The target is a DUF1257 domain-containing protein from a Candidatus Bathyarchaeota archaeon, possibly a single domain of it: MSHYSIYKTKVGNINAELLKQAIASLAREIGAEVVTAVFSWGDQKHDVLTGLKTANLPRGIGFGVDKDGTLTVHGDAYGQHEEFNRIQTLAQNYIKAYKVAQNARALNPRAKMQMTVRQKEVLLEVVI

The starting design was a 93-residue minibinder: NKYLKAMLKKLEDDDGIKDDKTYEVILYEDEDVTEEELLEQFRELVKAILKKAKKRGKKVRLLVFVSTYKDPKDKDVERYALTVYFRLIDKDQ

In silico complex, binder last:
């Protein structure tokens, strides 16, 4: 309980569908499990819209969208602080890259695109 | 953003950029640039590149690095950057 938090990011103008798609895509890239619940101290369960779990992030990290369309990050980083912060940053960058990709496709629907993950950074390749 | 403005001017010039050369433009948030404004800058840049590519019968390869960095004046502030590399390439690539 004392370590569970919900953090409002600066990543805005998203909806639940975009968030679910982006997180599913990121999960495939990094070999993470997509989850709908995360855990805090004492194995307390917290339902989330979507989230990620890895071997180095055993209690998971959750993501949601607030009423303003802003990305929120949910979880308990205690005992998994380094990986939690890395994945939090990576997820924010991945969602922003997902939005960049949508903008590129809107300009040319035939764009061929590929996303690659590097620790905390995201590379988007676009051929138009 | 002075980097964007300089590149847009080069793209308007008939000979301002070369085929098969990679160019770099850094688009970044700061205290006066929101995320939506950053995406608008990206759209403006890509539109200009696509217009040039169409005139030359070329395709465009973009590489966009999405990252965060700490504000050098205030380490508690993180900002997002899009580093855009582009090149005009032959259509058969």
């Amino acid at each position: 309980m004392s370590h569970y938090s919900i953090y409002k990011t600066k990543v805005g103008n998203i909806n639940a569908e975009l968030l679910k798609q982006a997180i599913a895509s990121l999960a495939r890239e990094i070999g993470a499990e997509v989850v709908t619940a995360v855990f805090s101290w004492g194995d307390q369960k917290h339902d989330v819209l979507t989230g990620l779990k890895t071997a180095n992030l055993p209690r998971g990290i959750g993501f949601g969208v607030d009423k303003d369309g802003t990305l929120t990050v949910h979880g308990d980083a205690y005992g998994q602080h380094e990986e939690f912060n890395r994945i939090q940053t990576l997820a924010q960058n991945y969602i922003k890259a997902y939005k960049v990709a949508q903008n590129a496709r809107a300009l040319n629907p035939r764009a061929k695109m590929q996303m690659t993950v590097r620790q905390k950074e995201v590379l988007l390749e676009v051929v138009i | 953003n002075k980097y964007l403005k300089a590149m847009l001017k080069k793209l308007e010039d008939d000979d301002g950029i070369k085929d098969d050369k990679t160019y770099e433009v850094i688009l970044y948030e700061d205290e006066d640039v929101t995320e939506e404004e950053l995406l608008e800058q990206f759209r403006e840049l890509v539109k200009a590149i696509l217009k040039k590519a169409k005139k030359r019968g070329k395709k465009v390869r973009l590489l966009v690095f999405v990252s965060t960095y700490k504000d050098p004046k205030d380490k508690d502030v993180e900002r997002y950057a899009l580093t855009v590399y582009f090149r005009l390439i032959d259509k058969d690539q």

The site had two adjoining parts. The target's last strand, from Val122 to Ile128, paired through backbone hydrogen bonds with the binder's second strand. Beside it, a helical face of the target running from Gln92 to Leu107 met the binder's second helix and third strand. This face offered the positive charges of Lys96 and Lys99, followed by the nonpolar Val100, Ala104 and Leu107. All structures and effects described here come from computer prediction, not measurement.

The first design carried L62N, in the binder's second strand, and ranked far worse than the start. Like the leucine, the asparagine touched the target's Val126 and shared a backbone hydrogen bond with it, so the contacts alone did not explain the drop. A likely cause was the cost of taking a polar amide out of water and setting it against a nonpolar side chain.

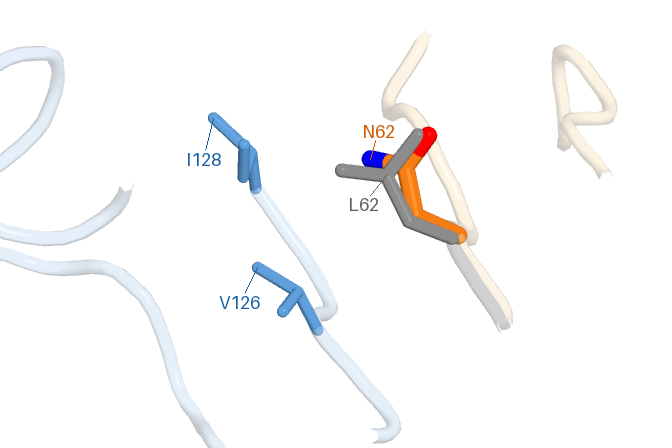
L62N is shown beside the target's Val126 and Ile128, with the old side chain gray, the new one orange and target residues blue. Here and below, any dashes link polar atoms that lie close in one sampled model; a bond that most other predictions lack is treated as absent in the text.

Y80T, in the third strand, left predicted affinity about where it was. The tyrosine had rested against the target's Val11 and Lys96 and hydrogen-bonded to Gln92. The smaller threonine reached only Lys96 but formed a hydrogen bond with it, which may have offset the losses. The starting design remained the running best.

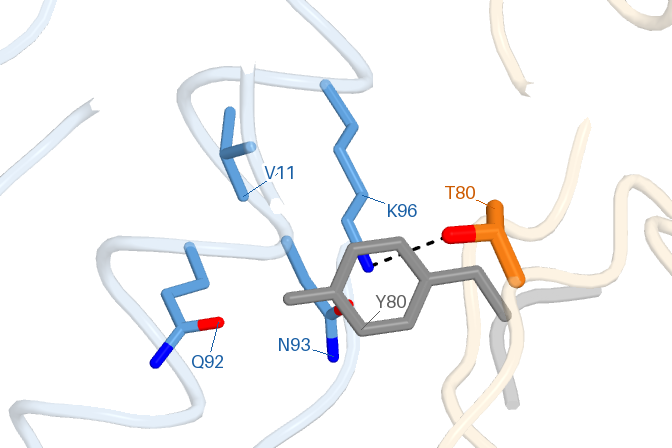
Y80T is shown with the target's Val11, Gln92, Asn93 and Lys96.

The predicted effect of R61H, in the second strand, was neutral, and it was not kept. Arginine's salt bridge to the target's Glu125 gave way to a hydrogen bond and close contact from histidine. A full positive charge seemed unnecessary here, at least while a polar partner remained.

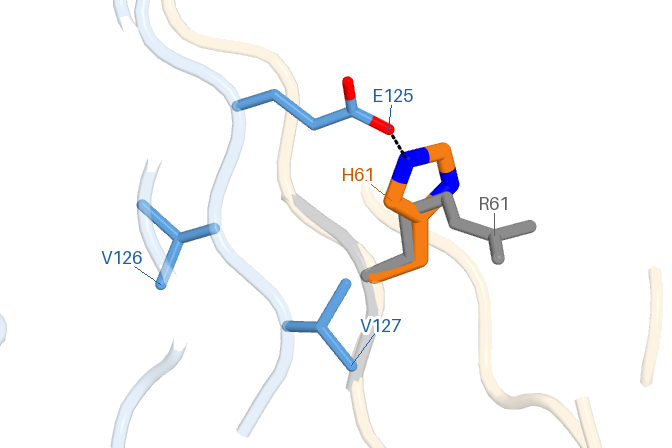
R61H appears alongside the target's Glu125, Val126 and Val127.

With V60L, one position earlier, the design ranked level with the running best. Both residues made the same backbone hydrogen bond to the target's Ile128. Such a bond needs no particular side chain, and leucine's extra carbon found no new contact, so valine stayed.

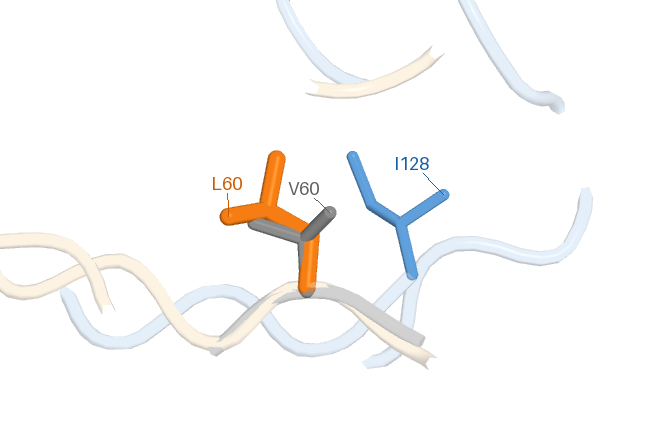
V60L is drawn next to the target's Ile128.

F42Y, in the second helix, had a strongly negative predicted effect. Phenylalanine had lain against the target's Val100, Asn103 and Ala104. With tyrosine the binder could not be placed reliably, so there were no new contacts to interpret. The added hydroxyl may have lacked either room or a hydrogen-bond partner in this largely nonpolar spot.

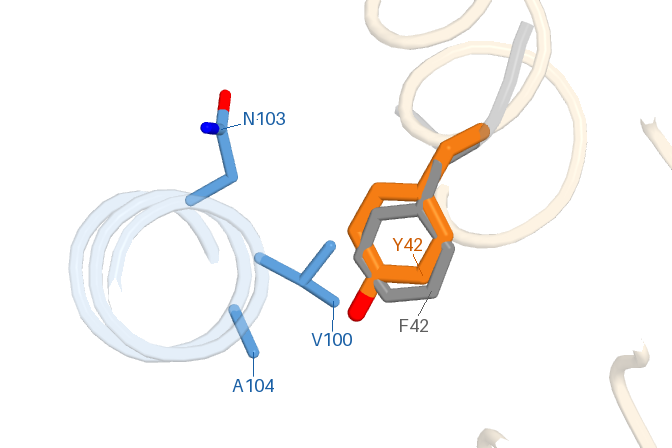
F42Y is shown with the target's Val100, Asn103 and Ala104.

The loop substitution E29V made little difference to the ranking and was set aside. It removed a salt bridge to the target's Lys96, and valine made no consistent contact in its place. That bridge may have been dispensable because the binder's Glu35 also paired with the same lysine.

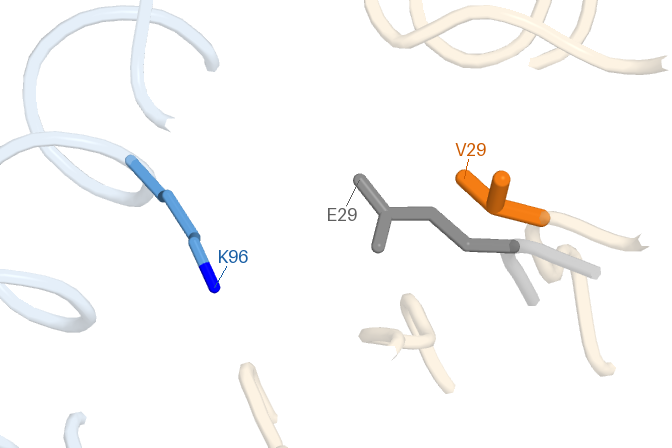
E29V is drawn with the target's Lys96.

The next design carried Y80H, and predicted affinity rose. Histidine stayed against the target's Lys96, gave up the contact with Val11, and hydrogen-bonded to Asn93 instead of Gln92. Since threonine had brought no gain, merely shrinking the side chain was probably not enough. The compact ring may have placed a nitrogen well for Asn93, to which neither tyrosine nor threonine had bonded. This design became the running best.

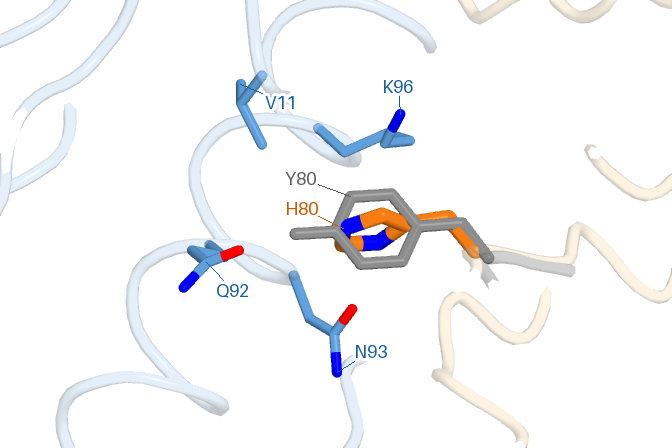
Y80H appears among the target's Val11, Gln92, Asn93 and Lys96.

Adding L50M, in the second helix, had a positive predicted effect. Leucine had touched only Ile128 of the target, whereas methionine reached both Ile128 and Leu107. The binder's Lys59 also gained a contact with the target's Val127. Methionine is longer and more flexible than leucine while still nonpolar, which plausibly let it span the target's helix and strand. The running best now carried Y80H+L50M.

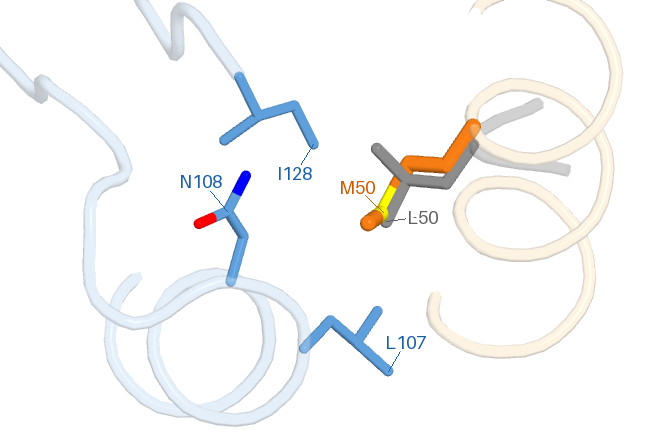
L50M is shown near the target's Leu107, Asn108 and Ile128.

L39W, earlier in the same helix, ranked worse than the running best. Tryptophan kept leucine's contact with the target's Val100 and added Lys99, and the binder's Val64 also came against Val100. These added contacts did not account for the decline, though the bulky ring may have fitted only with strain. Touching more of the target need not improve a design.

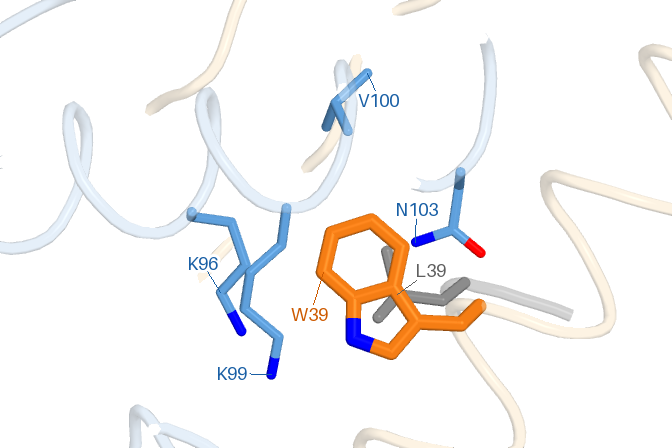
L39W is drawn with the target's Lys96, Lys99, Val100 and Asn103.

With R43Q, a helical turn further on, predicted affinity fell. Glutamine preserved both the hydrogen bond and the close contact with the target's Asn103. The losses came at the target's Lys96, which no longer formed a salt bridge with the binder's Glu35 or touched its Val66. Arginine's length or charge may have helped seat the helix as a whole.

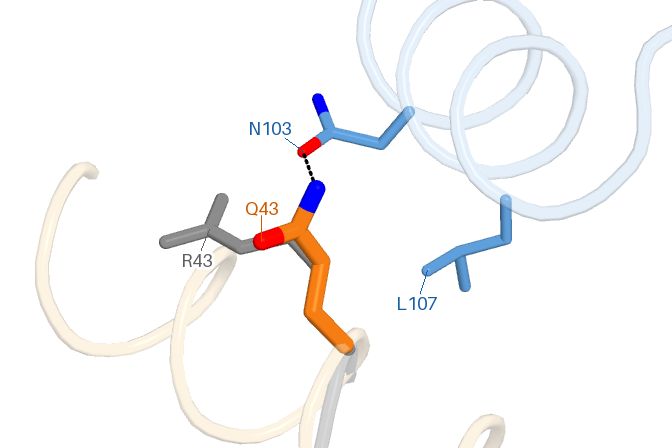
R43Q appears beside the target's Asn103 and Leu107.

F42M lowered predicted affinity. Methionine retained the target's Val100 but did not reach Asn103 or Ala104. The binder's Leu39 lost its contact with Val100, and its Glu29 and Glu35 lost their salt bridges to the target's Lys96, although its Leu82 now touched that lysine. Together with the tyrosine result, this suggested that the position suited a broad, rigid and wholly nonpolar ring.

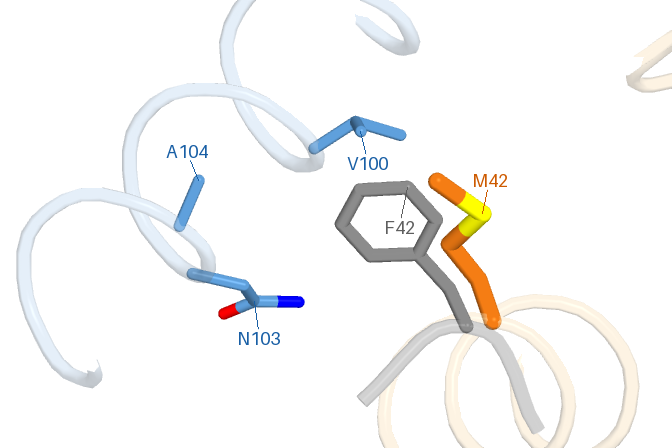
F42M is drawn with the target's Val100, Asn103 and Ala104.

For E35M, in the second helix, the predicted effect was negative. Glutamate had formed salt bridges with the target's Lys96 and Lys99, hydrogen-bonded to the backbone of Gly12, and leaned on Val11 and Lys96. Methionine could only lie against Lys96. Among other shifts, the binder's Glu29 lost its salt bridge, and its His80 switched hydrogen-bond partners from the target's Asn93 to Lys96. The carboxylate appeared to organize a polar network that a nonpolar chain could not sustain.

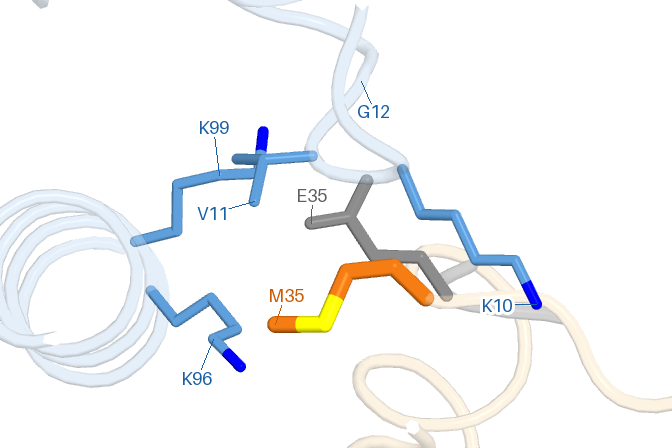
E35M is shown among the target's Lys10, Val11, Gly12, Lys96 and Lys99.

E35Q, which kept glutamate's shape without its charge, also ranked worse. Glutamine merely grazed the target's Lys10, Val11, Gly12 and Lys96. The binder's Glu29 and His80 changed as they had with methionine, and a new salt bridge from its Glu36 to the target's Lys99 did not make up the difference. The two substitutions together pointed to negative charge as the useful property at position 35.

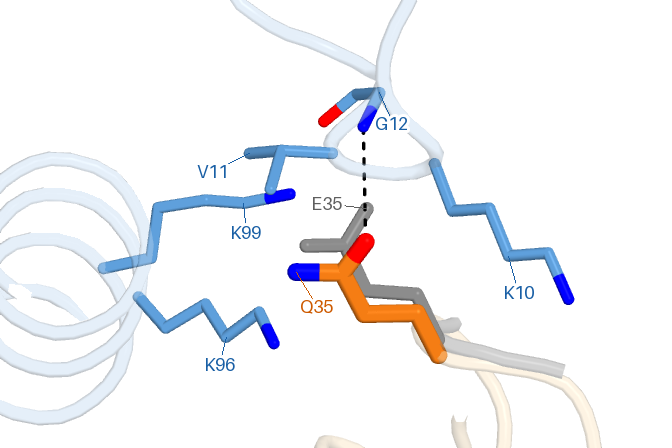
E35Q is drawn with the target's Lys10, Val11, Gly12, Lys96 and Lys99.

R43H had a negative predicted effect. Histidine kept the hydrogen bond to the target's Asn103 and also touched Leu107, while the binder's Leu39 reached the target's Lys99. As with glutamine, however, the salt bridge from the binder's Glu35 to the target's Lys96 disappeared. Bonding to Asn103 was apparently only part of arginine's role, though the local contacts did not reveal how it influenced that bridge.

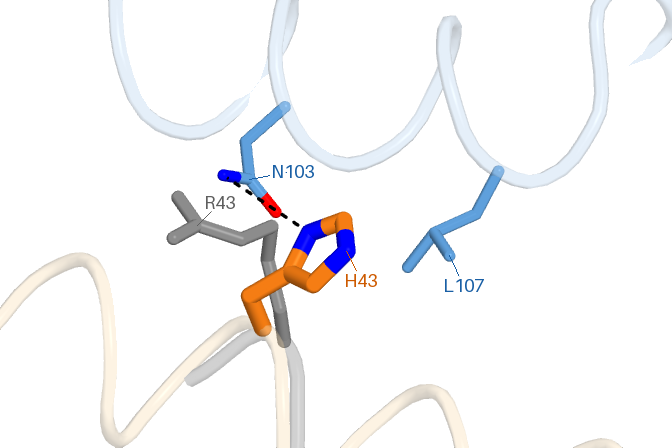
R43H is shown next to the target's Asn103 and Leu107.

Back in the second strand, V64L ranked about the same as the running best and was not adopted. Leucine kept the backbone hydrogen bond to the target's Leu124 and also nestled against that residue. The binder's His80 gained contact with the target's Gln92, while the binder's Val66 parted from the target's Lys96, so gains and losses may have cancelled.

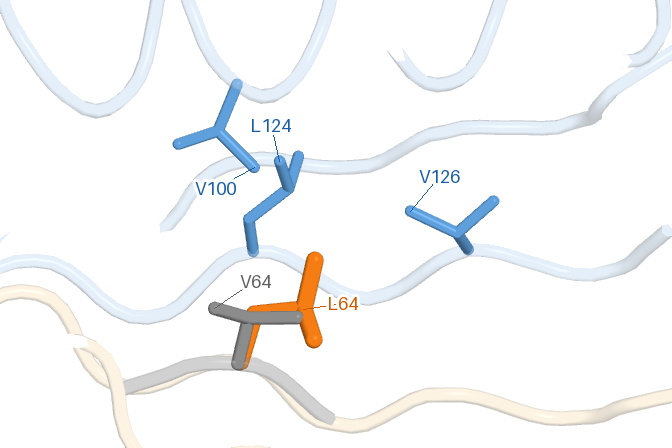
V64L appears with the target's Val100, Leu124 and Val126.

After L63T, predicted affinity was essentially unchanged, and the running best stood. Leucine had touched the target's Leu123 and Glu125, but threonine reached only Leu123, and the binder's Arg61 lost its salt bridge to Glu125. Meanwhile, the binder's Arg79 no longer sat near the like-charged Lys10 of the target. That relief, or threonine's general preference for strands, may have balanced the losses.

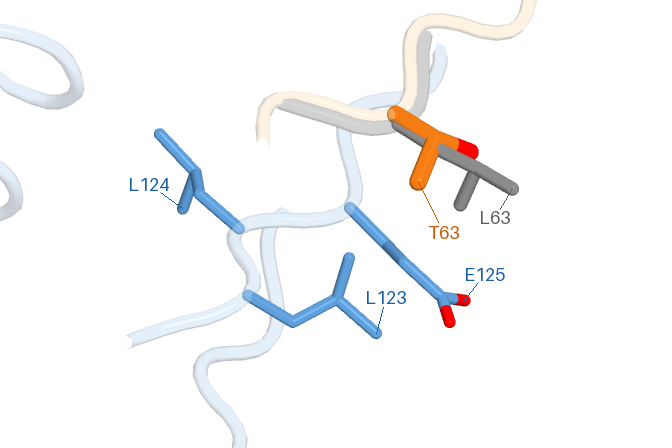
L63T is drawn beside the target's Leu123, Leu124 and Glu125.

The best design overall carried L50M+Y80H, ranked far better than the start, and had a confidently predicted interface: NKYLKAMLKKLEDDDGIKDDKTYEVILYEDEDVTEEELLEQFRELVKAIMKKAKKRGKKVRLLVFVSTYKDPKDKDVERHALTVYFRLIDKDQ

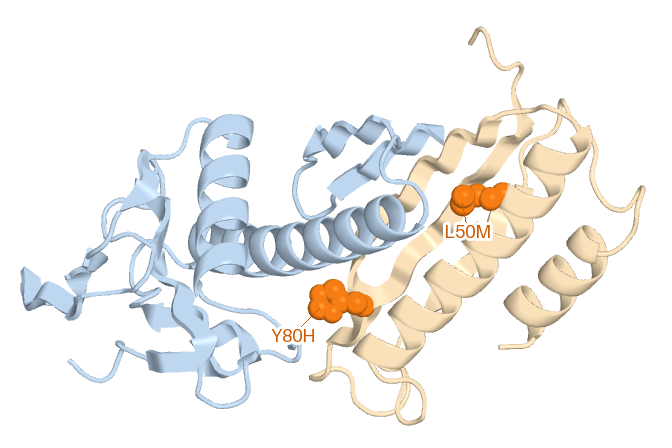
The final complex is shown with the target pale blue, the binder pale orange and the side chains of Met50 and His80 as orange spheres.

For this target, the predictions favor a binder that pairs one strand with the target's Val122 to Ile128 and lays a helix across the neighboring helical face. On the binder's helix, they favor a negative charge at position 35 for the target's Lys96 and Lys99, phenylalanine at 42 over Val100 and Ala104, and arginine at 43 beside Asn103. They also favor a long, flexible nonpolar residue at binder position 50, where methionine spanned the target's Leu107 and Ile128. In the binder's strands, the preferred residues are a nonpolar leucine at 62 against the target's Val126 and a histidine at 80 within hydrogen-bonding reach of Asn93.

Binder positions 29, 60, 61, 63 and 64 each tolerated the one alternative tried. The predictions argue against a polar amide at 62, a hydroxylated ring or flexible chain at 42, a bulky tryptophan at 39, loss of charge at 35, and shorter, largely uncharged residues at 43.